Q: An arginine on a helix of the target, KEOPS complex subunit Cgi121 from Halobacteriales, meets three different residues of an 80-residue minibinder. Here are the two chains.

Target: MKTVTGRVTIDGDDDLQSFLDSLRRVGTDHDVLVQAFDARYIAGSAHLESALAHAKRSMERGENVADDLAVEVLCYAAGRRQIDRAMELGLGTGEQSVIVLIDGEREAAAAEGVAELVSAGSVAPSEERLTDFFGITRAERAATTGTLTDLVLERVALLDVEK

Starting binder: DELLRRLERFLALLEKYLDRFDEGRPPYGLRYDREQIGSIYRQVEELRDEYRASGPSDAEVRRRILSELQDLFREFIYYQ

Predicted structure:
């Protein structure tokens, strides 16, 4: 797995679709998974590594809610079985920070292609968005030496027992 | 209530993994073997039993259980 981070400015729904089509073409050209996320909702690389691992296991078991692995990864990353809720972690219009998940044998070459589609810039998770979206309480944050990332990954893993 | 639900959900997840091992179809790409998953399961089971033996006024005991649960979950997540 590799990730590419950066910034994009999406001017309207047609521009969003064009950007997503460009990512899809990089994916098909290199035979790799490509999925983009709003970087504010991603706790770190471990968050996406866990989501990818769980999504692959779900697909292998035939328990997937989505036909596409990229959408299944989005569901696990969000800890939501409902695709419309999971899409809140996806890209929208306007100026935004993105993190792009890339996974496959040719992921290094694909990452170079994706890097050409985004502008340079630092990205960071939003603790406010993570706590709000994942429903993380002050009691949970106070109970242990565990990090906000650890609590997000709990929600990701526990999706498998939410039927 | 909420801590008990988290304990039971983690046990349910680990049971799914143990069932896969017992069927001869271990979870794809999982680093843990059956013995390691079983060890984690027993530790979480003890935490659940300790929670059930505690009362609502046992706040220090319940905080320790929550901390240990989070530590076991962190171990599981990062070594899967």
């Amino acid at each position: 797995m590799k990730t590419v981070t950066g910034r994009v400015t999406i001017d309207g729904d047609d521009d969003l679709q064009s950007f997503l089509d460009s990512l899809r073409r990089v994916g098909t050209d290199h035979d790799v998974l490509v999925q983009a996320f709003d970087a504010r909702y991603i706790a770190g690389s471990a968050h996406l590594e866990s989501a990818l691992a769980h999504a692959k296991r779900s697909m292998e078991r035939g328990e997937n809610v989505a036909d596409d692995l990229a959408v299944e990864v989005l569901c696990y990353a969000a800890g939501r079985r409902q695709i419309d809720r999971a899409m809140e972690l996806g890209l929208g219009t306007g100026e935004q920070s993105v993190i792009v998940l890339i996974d496959g044998e040719r992921e290094a070459a694909a990452a170079e292609g994706v890097a050409e589609l985004v502008s340079a810039g630092s990205v960071a998770p939003s603790e406010e968005r993570l706590t709000d979206f994942f429903g993380i309480t002050r009691a949970e944050r106070a109970a242990t030496t565990g990090t906000l990332t650890d609590l997000v990954l709990e929600r990701v893993a526990l999706l498998d027992v939410e039927k | 209530d909420e801590l008990l639900r988290r304990l039971e959900r983690f046990l349910a997840l680990l049971e799914k993994y143990l069932d896969r091992f017992d069927e001869g179809r271990p979870p794809y790409g999982l680093r843990y073997d059956r013995e390691q998953i079983g060890s984690i399961y027993r530790q979480v089971e003890e935490l659940r039993d300790e929670y059930r033996a505690s009362g609502p006024s046992d706040a220090e005991v319940r905080r320790r259980i929550l901390s240990e649960l989070q530590d076991l979950f962190r171990e599981f997540i990062y070594y899967q």

How do they fit together?

A: That arginine is the target's Arg57, reached by binder Tyr17, Tyr28 and Gln80. The binder's first and third helices also cover a stretch from target Glu140 to Glu162, where acidic and hydrophobic side chains mingle. Every structure and outcome here is computed, not measured. Each trial changes the current lead, initially the starting binder.

Q: The first trial is Y28R. The binder's Tyr28, in a loop, rests against target Lys56, Arg57 and Glu60, and its backbone hydrogen-bonds to Arg57. Is the predicted effect on affinity enhancing, neutral or detrimental?

A: Detrimental, and the variant cannot be placed reliably on the target. A positive charge beside Lys56 and Arg57 may be a poor substitute for a neutral ring.

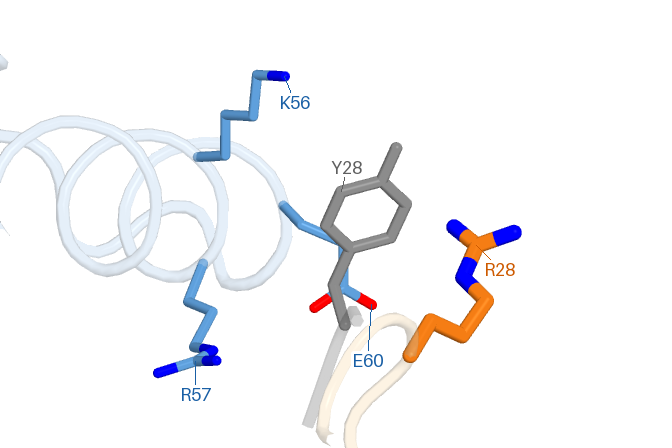
Y28R laid onto the earlier pose near target Lys56, Arg57 and Glu60, with the old side chain gray, the new one orange and target residues blue. Here and below, any dashes link polar atoms that lie close in one sampled model; a bond that most other predictions lack is treated as absent in the text.

Q: Y28S replaces the same ring with a small polar group. Should I prioritize it?

A: There is no particular reason to; predicted binding is about unchanged. Ser28 keeps the backbone bond to target Arg57 and hydrogen-bonds to Glu60. The binder's third helix gains contacts with target Ala143, Thr144 and Thr145, which may offset the lost packing. Tyr28 stays.

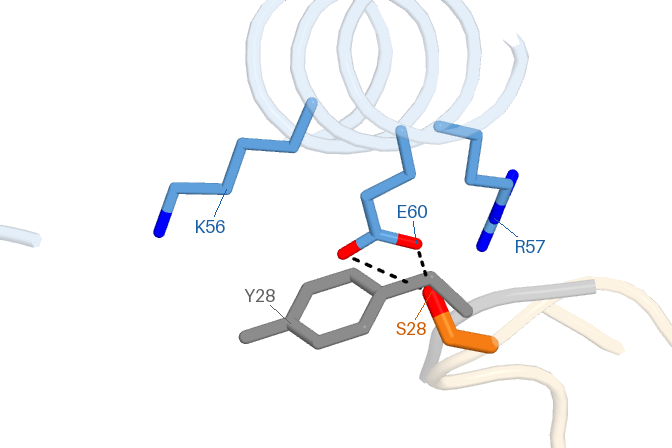
Y28S with target Lys56, Arg57 and Glu60.

Q: Next door, binder Pro27 has no consistent contact with the target. Should I expect P27F to leave binding intact or alter it?

A: Alter it, for the worse, by the prediction. No dependable pose emerges, so the cause is uncertain; the loop may not accommodate a bulky ring here.

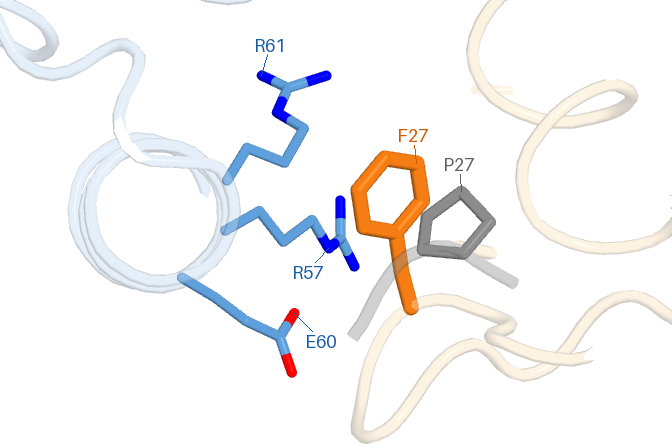
P27F with target Arg57, Glu60 and Arg61.

Q: Binder Arg74, on the third helix, lies against target Asp150 and forms a salt bridge with it. How would you classify R74K?

A: Neutral in the prediction. Lysine keeps both the packing and the salt bridge, so either positive side chain seems to serve. Arg74 is retained.

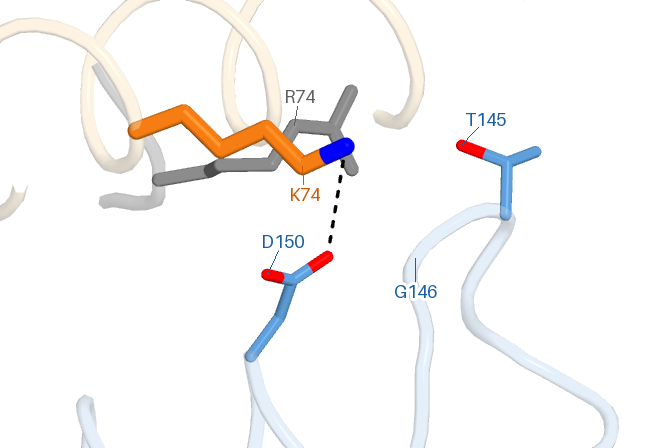
R74K with target Thr145, Gly146 and Asp150.

Q: On that helix, binder Leu66 packs against target Ala143. Does L66I deserve priority?

A: Yes; predicted binding rises sharply. Ile66 touches both Ala143 and Thr144. Binder Glu2 now rests on target Glu140 and Ala143, and binder Arg6 hydrogen-bonds to Thr144. Branching closer to the backbone probably seats both helices better against this patch. This becomes the current lead.

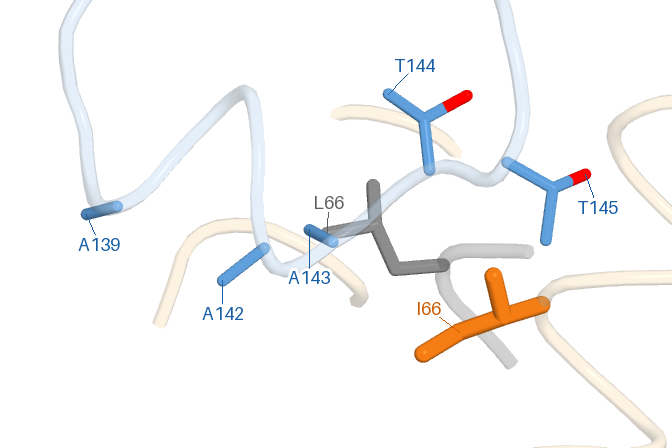
L66I with target Ala139, Ala142, Ala143, Thr144 and Thr145.

Q: Y28S returns, now alongside Ile66, with the tyrosine still lying on target Lys56, Arg57 and Glu60. Should I expect binding to hold or shift?

A: It is predicted to shift for the worse. Ser28 bonds to Glu60, but this time the backbone bond to Arg57 goes along with the ring's packing. Whether serine is tolerated apparently depends on the rest of the binder.

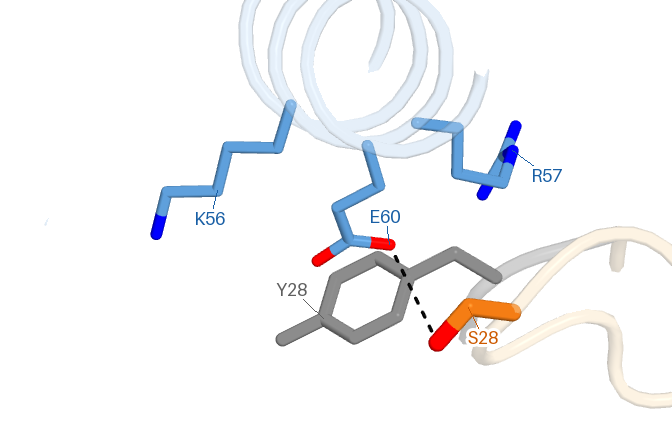
Y28S with target Lys56, Arg57 and Glu60.

Q: In the current lead, Ile77 on the third helix nestles against target Asp150, Leu153 and Glu154. Is I77L enhancing, neutral or detrimental?

A: Strongly detrimental, as modelled. Leucine keeps Leu153 and Glu154 but loses Asp150, and binder Gln80 no longer packs against target His54. The two side chains are equal in size and similarly hydrophobic, so shape is the likely issue.

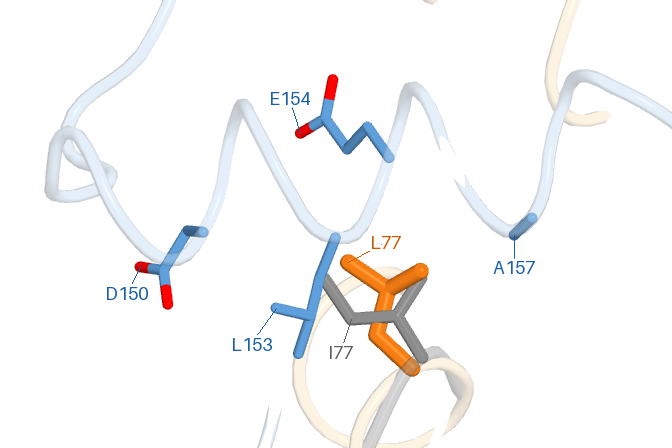
I77L with target Asp150, Leu153, Glu154 and Ala157.

Q: Binder Pro26, in the loop, makes no lasting target contact. Should I put P26D high on my list?

A: No; predicted binding falls. Aspartate finds no steady partner either, while binder Tyr28 loses its backbone bond to target Arg57, and binder Arg6 and Phe73 each lose a contact. The proline may help hold the loop in position.

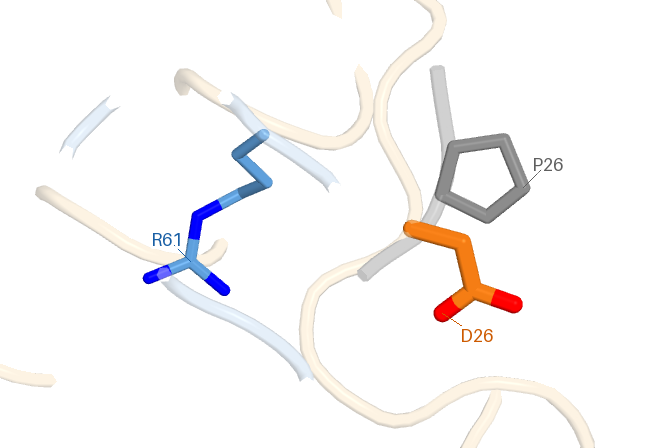
P26D with target Arg61.

Q: I77E puts an acid in place of the isoleucine that touches target Asp150, Leu153 and Glu154. Would it leave binding intact?

A: No, expected binding becomes much worse. Glu77 hydrogen-bonds to target His54 and touches Ala157, giving up all three original partners. The neighboring acids plausibly repel it, and like leucine it lacks isoleucine's shape.

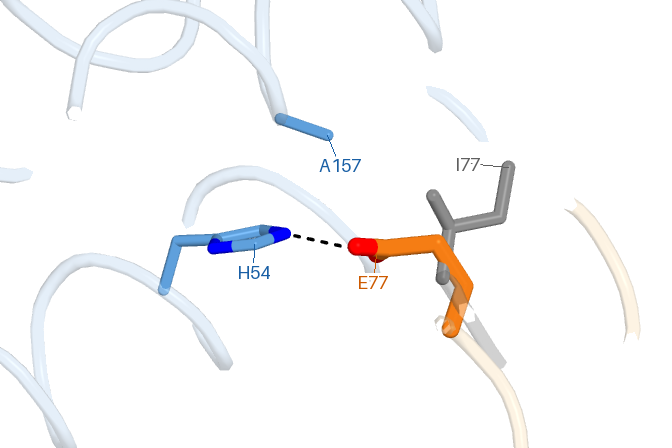
I77E with target His54 and Ala157, the old binder laid onto the new pose.

Q: Binder Lys16, on the first helix, hydrogen-bonds to the backbone of target Asp160. How does K16E classify?

A: Highly detrimental to predicted affinity. Glu16 rests on target Val161 without that bond, and binder Tyr28 loses its packing against target Lys56 and Arg57. New polar contacts elsewhere do not compensate. Glutamate cannot donate to a backbone carbonyl, and its charge probably sits badly near Asp160.

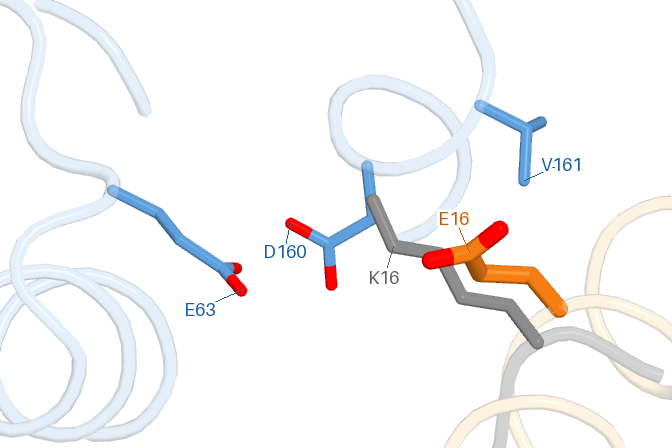
K16E with target Glu63, Asp160 and Val161.

Q: Is Y28D worth prioritizing, exchanging the ring on target Lys56, Arg57 and Glu60 for a short acid?

A: No; computed binding drops steeply, and no trustworthy placement is found. Despite the two basic neighbors, aspartate may be repelled by Glu60. Like arginine and serine, it also cannot supply the ring's broad surface.

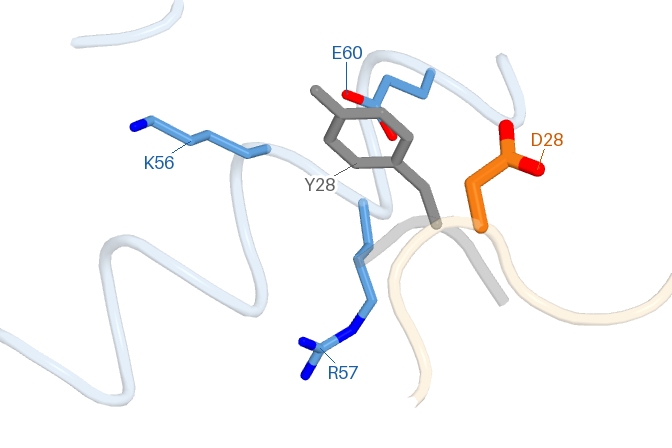
Y28D with target Lys56, Arg57 and Glu60.

Q: Binder Gln70, on the third helix, now hydrogen-bonds to target Thr144 and Asp150 and lies against Gly146. Should I expect Q70K to preserve binding or alter it?

A: Alter it, much for the worse, with no convincing pose in the prediction. Lysine might seem suited to Asp150, but glutamine's compact amide both donates and accepts hydrogen bonds, which this spot may require.

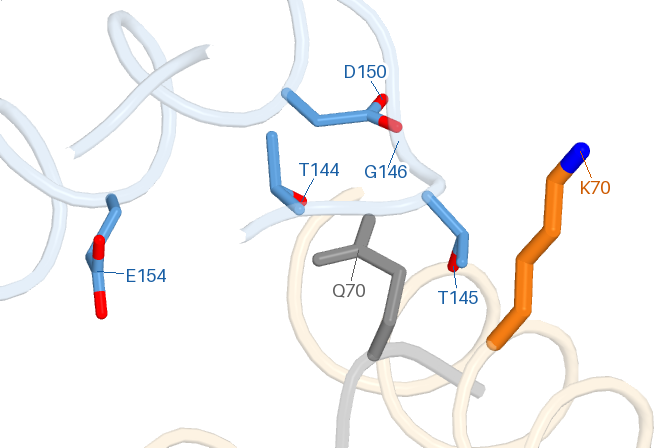
Q70K with target Thr144, Thr145, Gly146, Asp150 and Glu154.

Q: Binder Phe10, on the first helix, only grazes target Leu158. Which class does F10I fall into?

A: Severely detrimental in the modelling, which leaves the binder's position unresolved. So slight a contact does not explain this. The ring may instead support the binder's own helix packing.

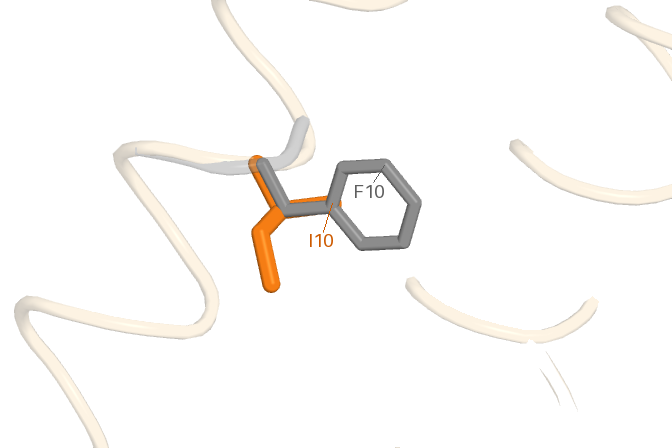
F10I laid onto the earlier pose, with no target residue close enough to draw.

Q: Binder Arg20, on the first helix, forms a salt bridge with target Glu63 and sits near target Arg61. Should I prioritize R20Y?

A: Yes; predicted binding rises. Tyr20 packs against both Arg61 and Glu63 and hydrogen-bonds to each. Removing the repulsion between arginines and adding a ring likely outweighs the lost salt bridge. The current lead now carries L66I and R20Y.

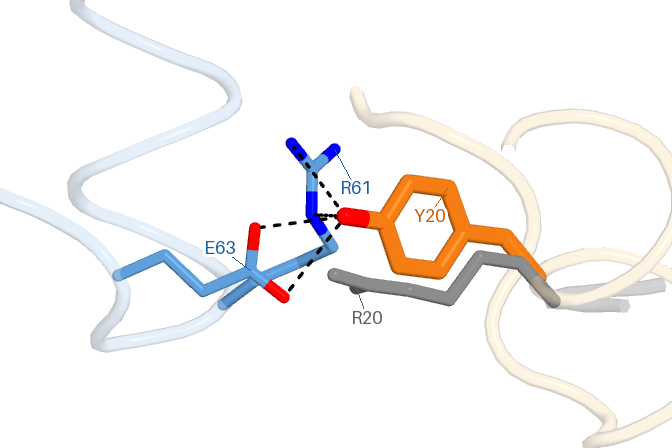
R20Y with target Arg61 and Glu63.

Q: Binder Pro27 just brushes target Arg57 in this design. Would P27M disturb binding or leave it intact?

A: Leave it about intact, by the prediction. Met27 only skims Arg57 and Arg61. Binder Arg25 gains a salt bridge to target Glu63, while binder Tyr28 loses some packing. Flexible methionine may fit where phenylalanine does not, but Pro27 stays.

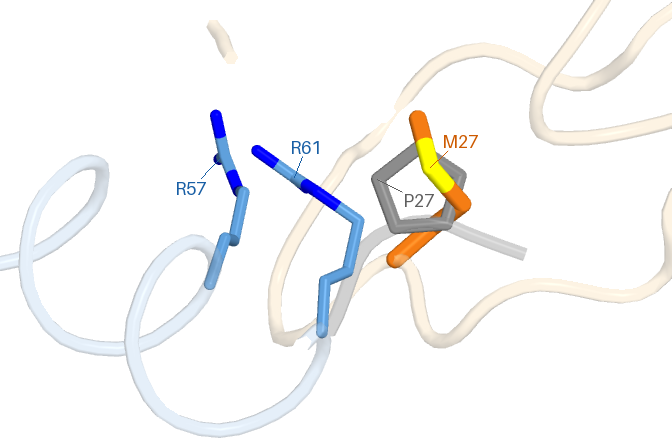
P27M with target Arg57 and Arg61.

Q: Binder Phe73, on the third helix, lies on target Glu154 and Leu158. Is F73W enhancing, neutral or detrimental?

A: Enhancing, as computed. Trp73 keeps both partners, and its larger ring probably covers them more fully. Binder Lys16 and Tyr17 add contacts with target Asp160, and binder Gln70 hydrogen-bonds to Glu154. The change joins the current lead.

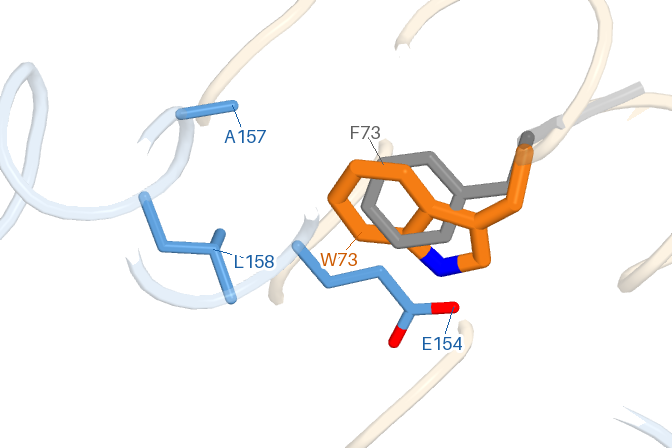
F73W with target Glu154, Ala157 and Leu158.

Q: Binder Pro56 lies in another loop, without a stable target contact. Should P56Q take priority?

A: Nothing argues for it; predicted binding is essentially the same. Glutamine makes no steady contact either, presumably because this loop lies away from the interface. Pro56 remains.

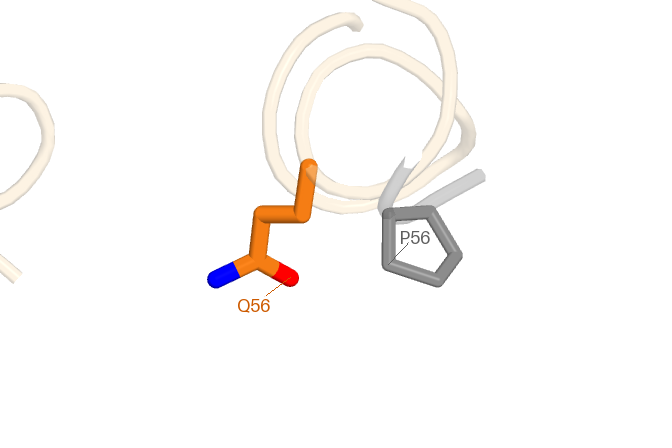
P56Q, with no target residue close enough to draw.

Q: Which design is best overall?

A: The one combining L66I, R20Y and F73W. Its predicted binding is far better than the starting binder's, and its interface is modelled with confidence.

Final binder: DELLRRLERFLALLEKYLDYFDEGRPPYGLRYDREQIGSIYRQVEELRDEYRASGPSDAEVRRRIISELQDLWREFIYYQ

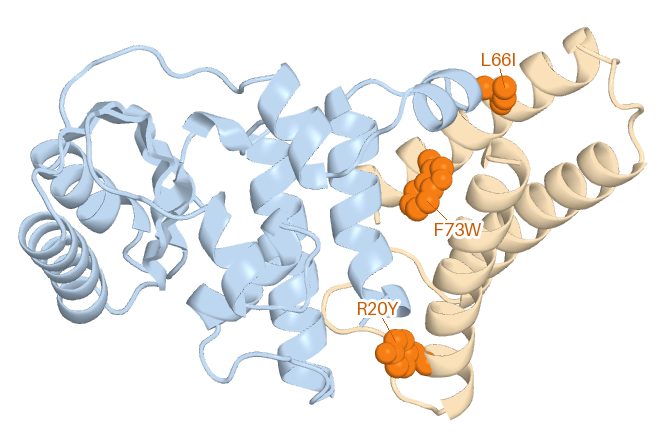
The final complex, with the target pale blue, the binder pale orange and side chains that differ from the start as orange spheres.

Q: What does this target want from a binder?

A: The predictions favor closely fitted hydrophobic side chains on the binder's third helix: isoleucine at 66 against target Ala143 and Thr144, tryptophan at 73 over Glu154 and Leu158, and isoleucine at 77 beside Leu153. Among these, they favor glutamine at 70 for hydrogen bonding, and arginine or lysine at 74 to pair with target Asp150.

Where the target mixes charges, from Lys56 to Glu63, they favor neutral tyrosines at binder positions 20 and 28. They also favor keeping binder Lys16 by target Asp160, along with binder Phe10 and Pro26, which may act through the binder's own shape.

They disfavor acids at binder positions 16, 26, 28 and 77, arginine at 28, lysine at 70 and phenylalanine at 27. Even leucine and isoleucine are not interchangeable: at both 66 and 77, predicted binding is far better with isoleucine.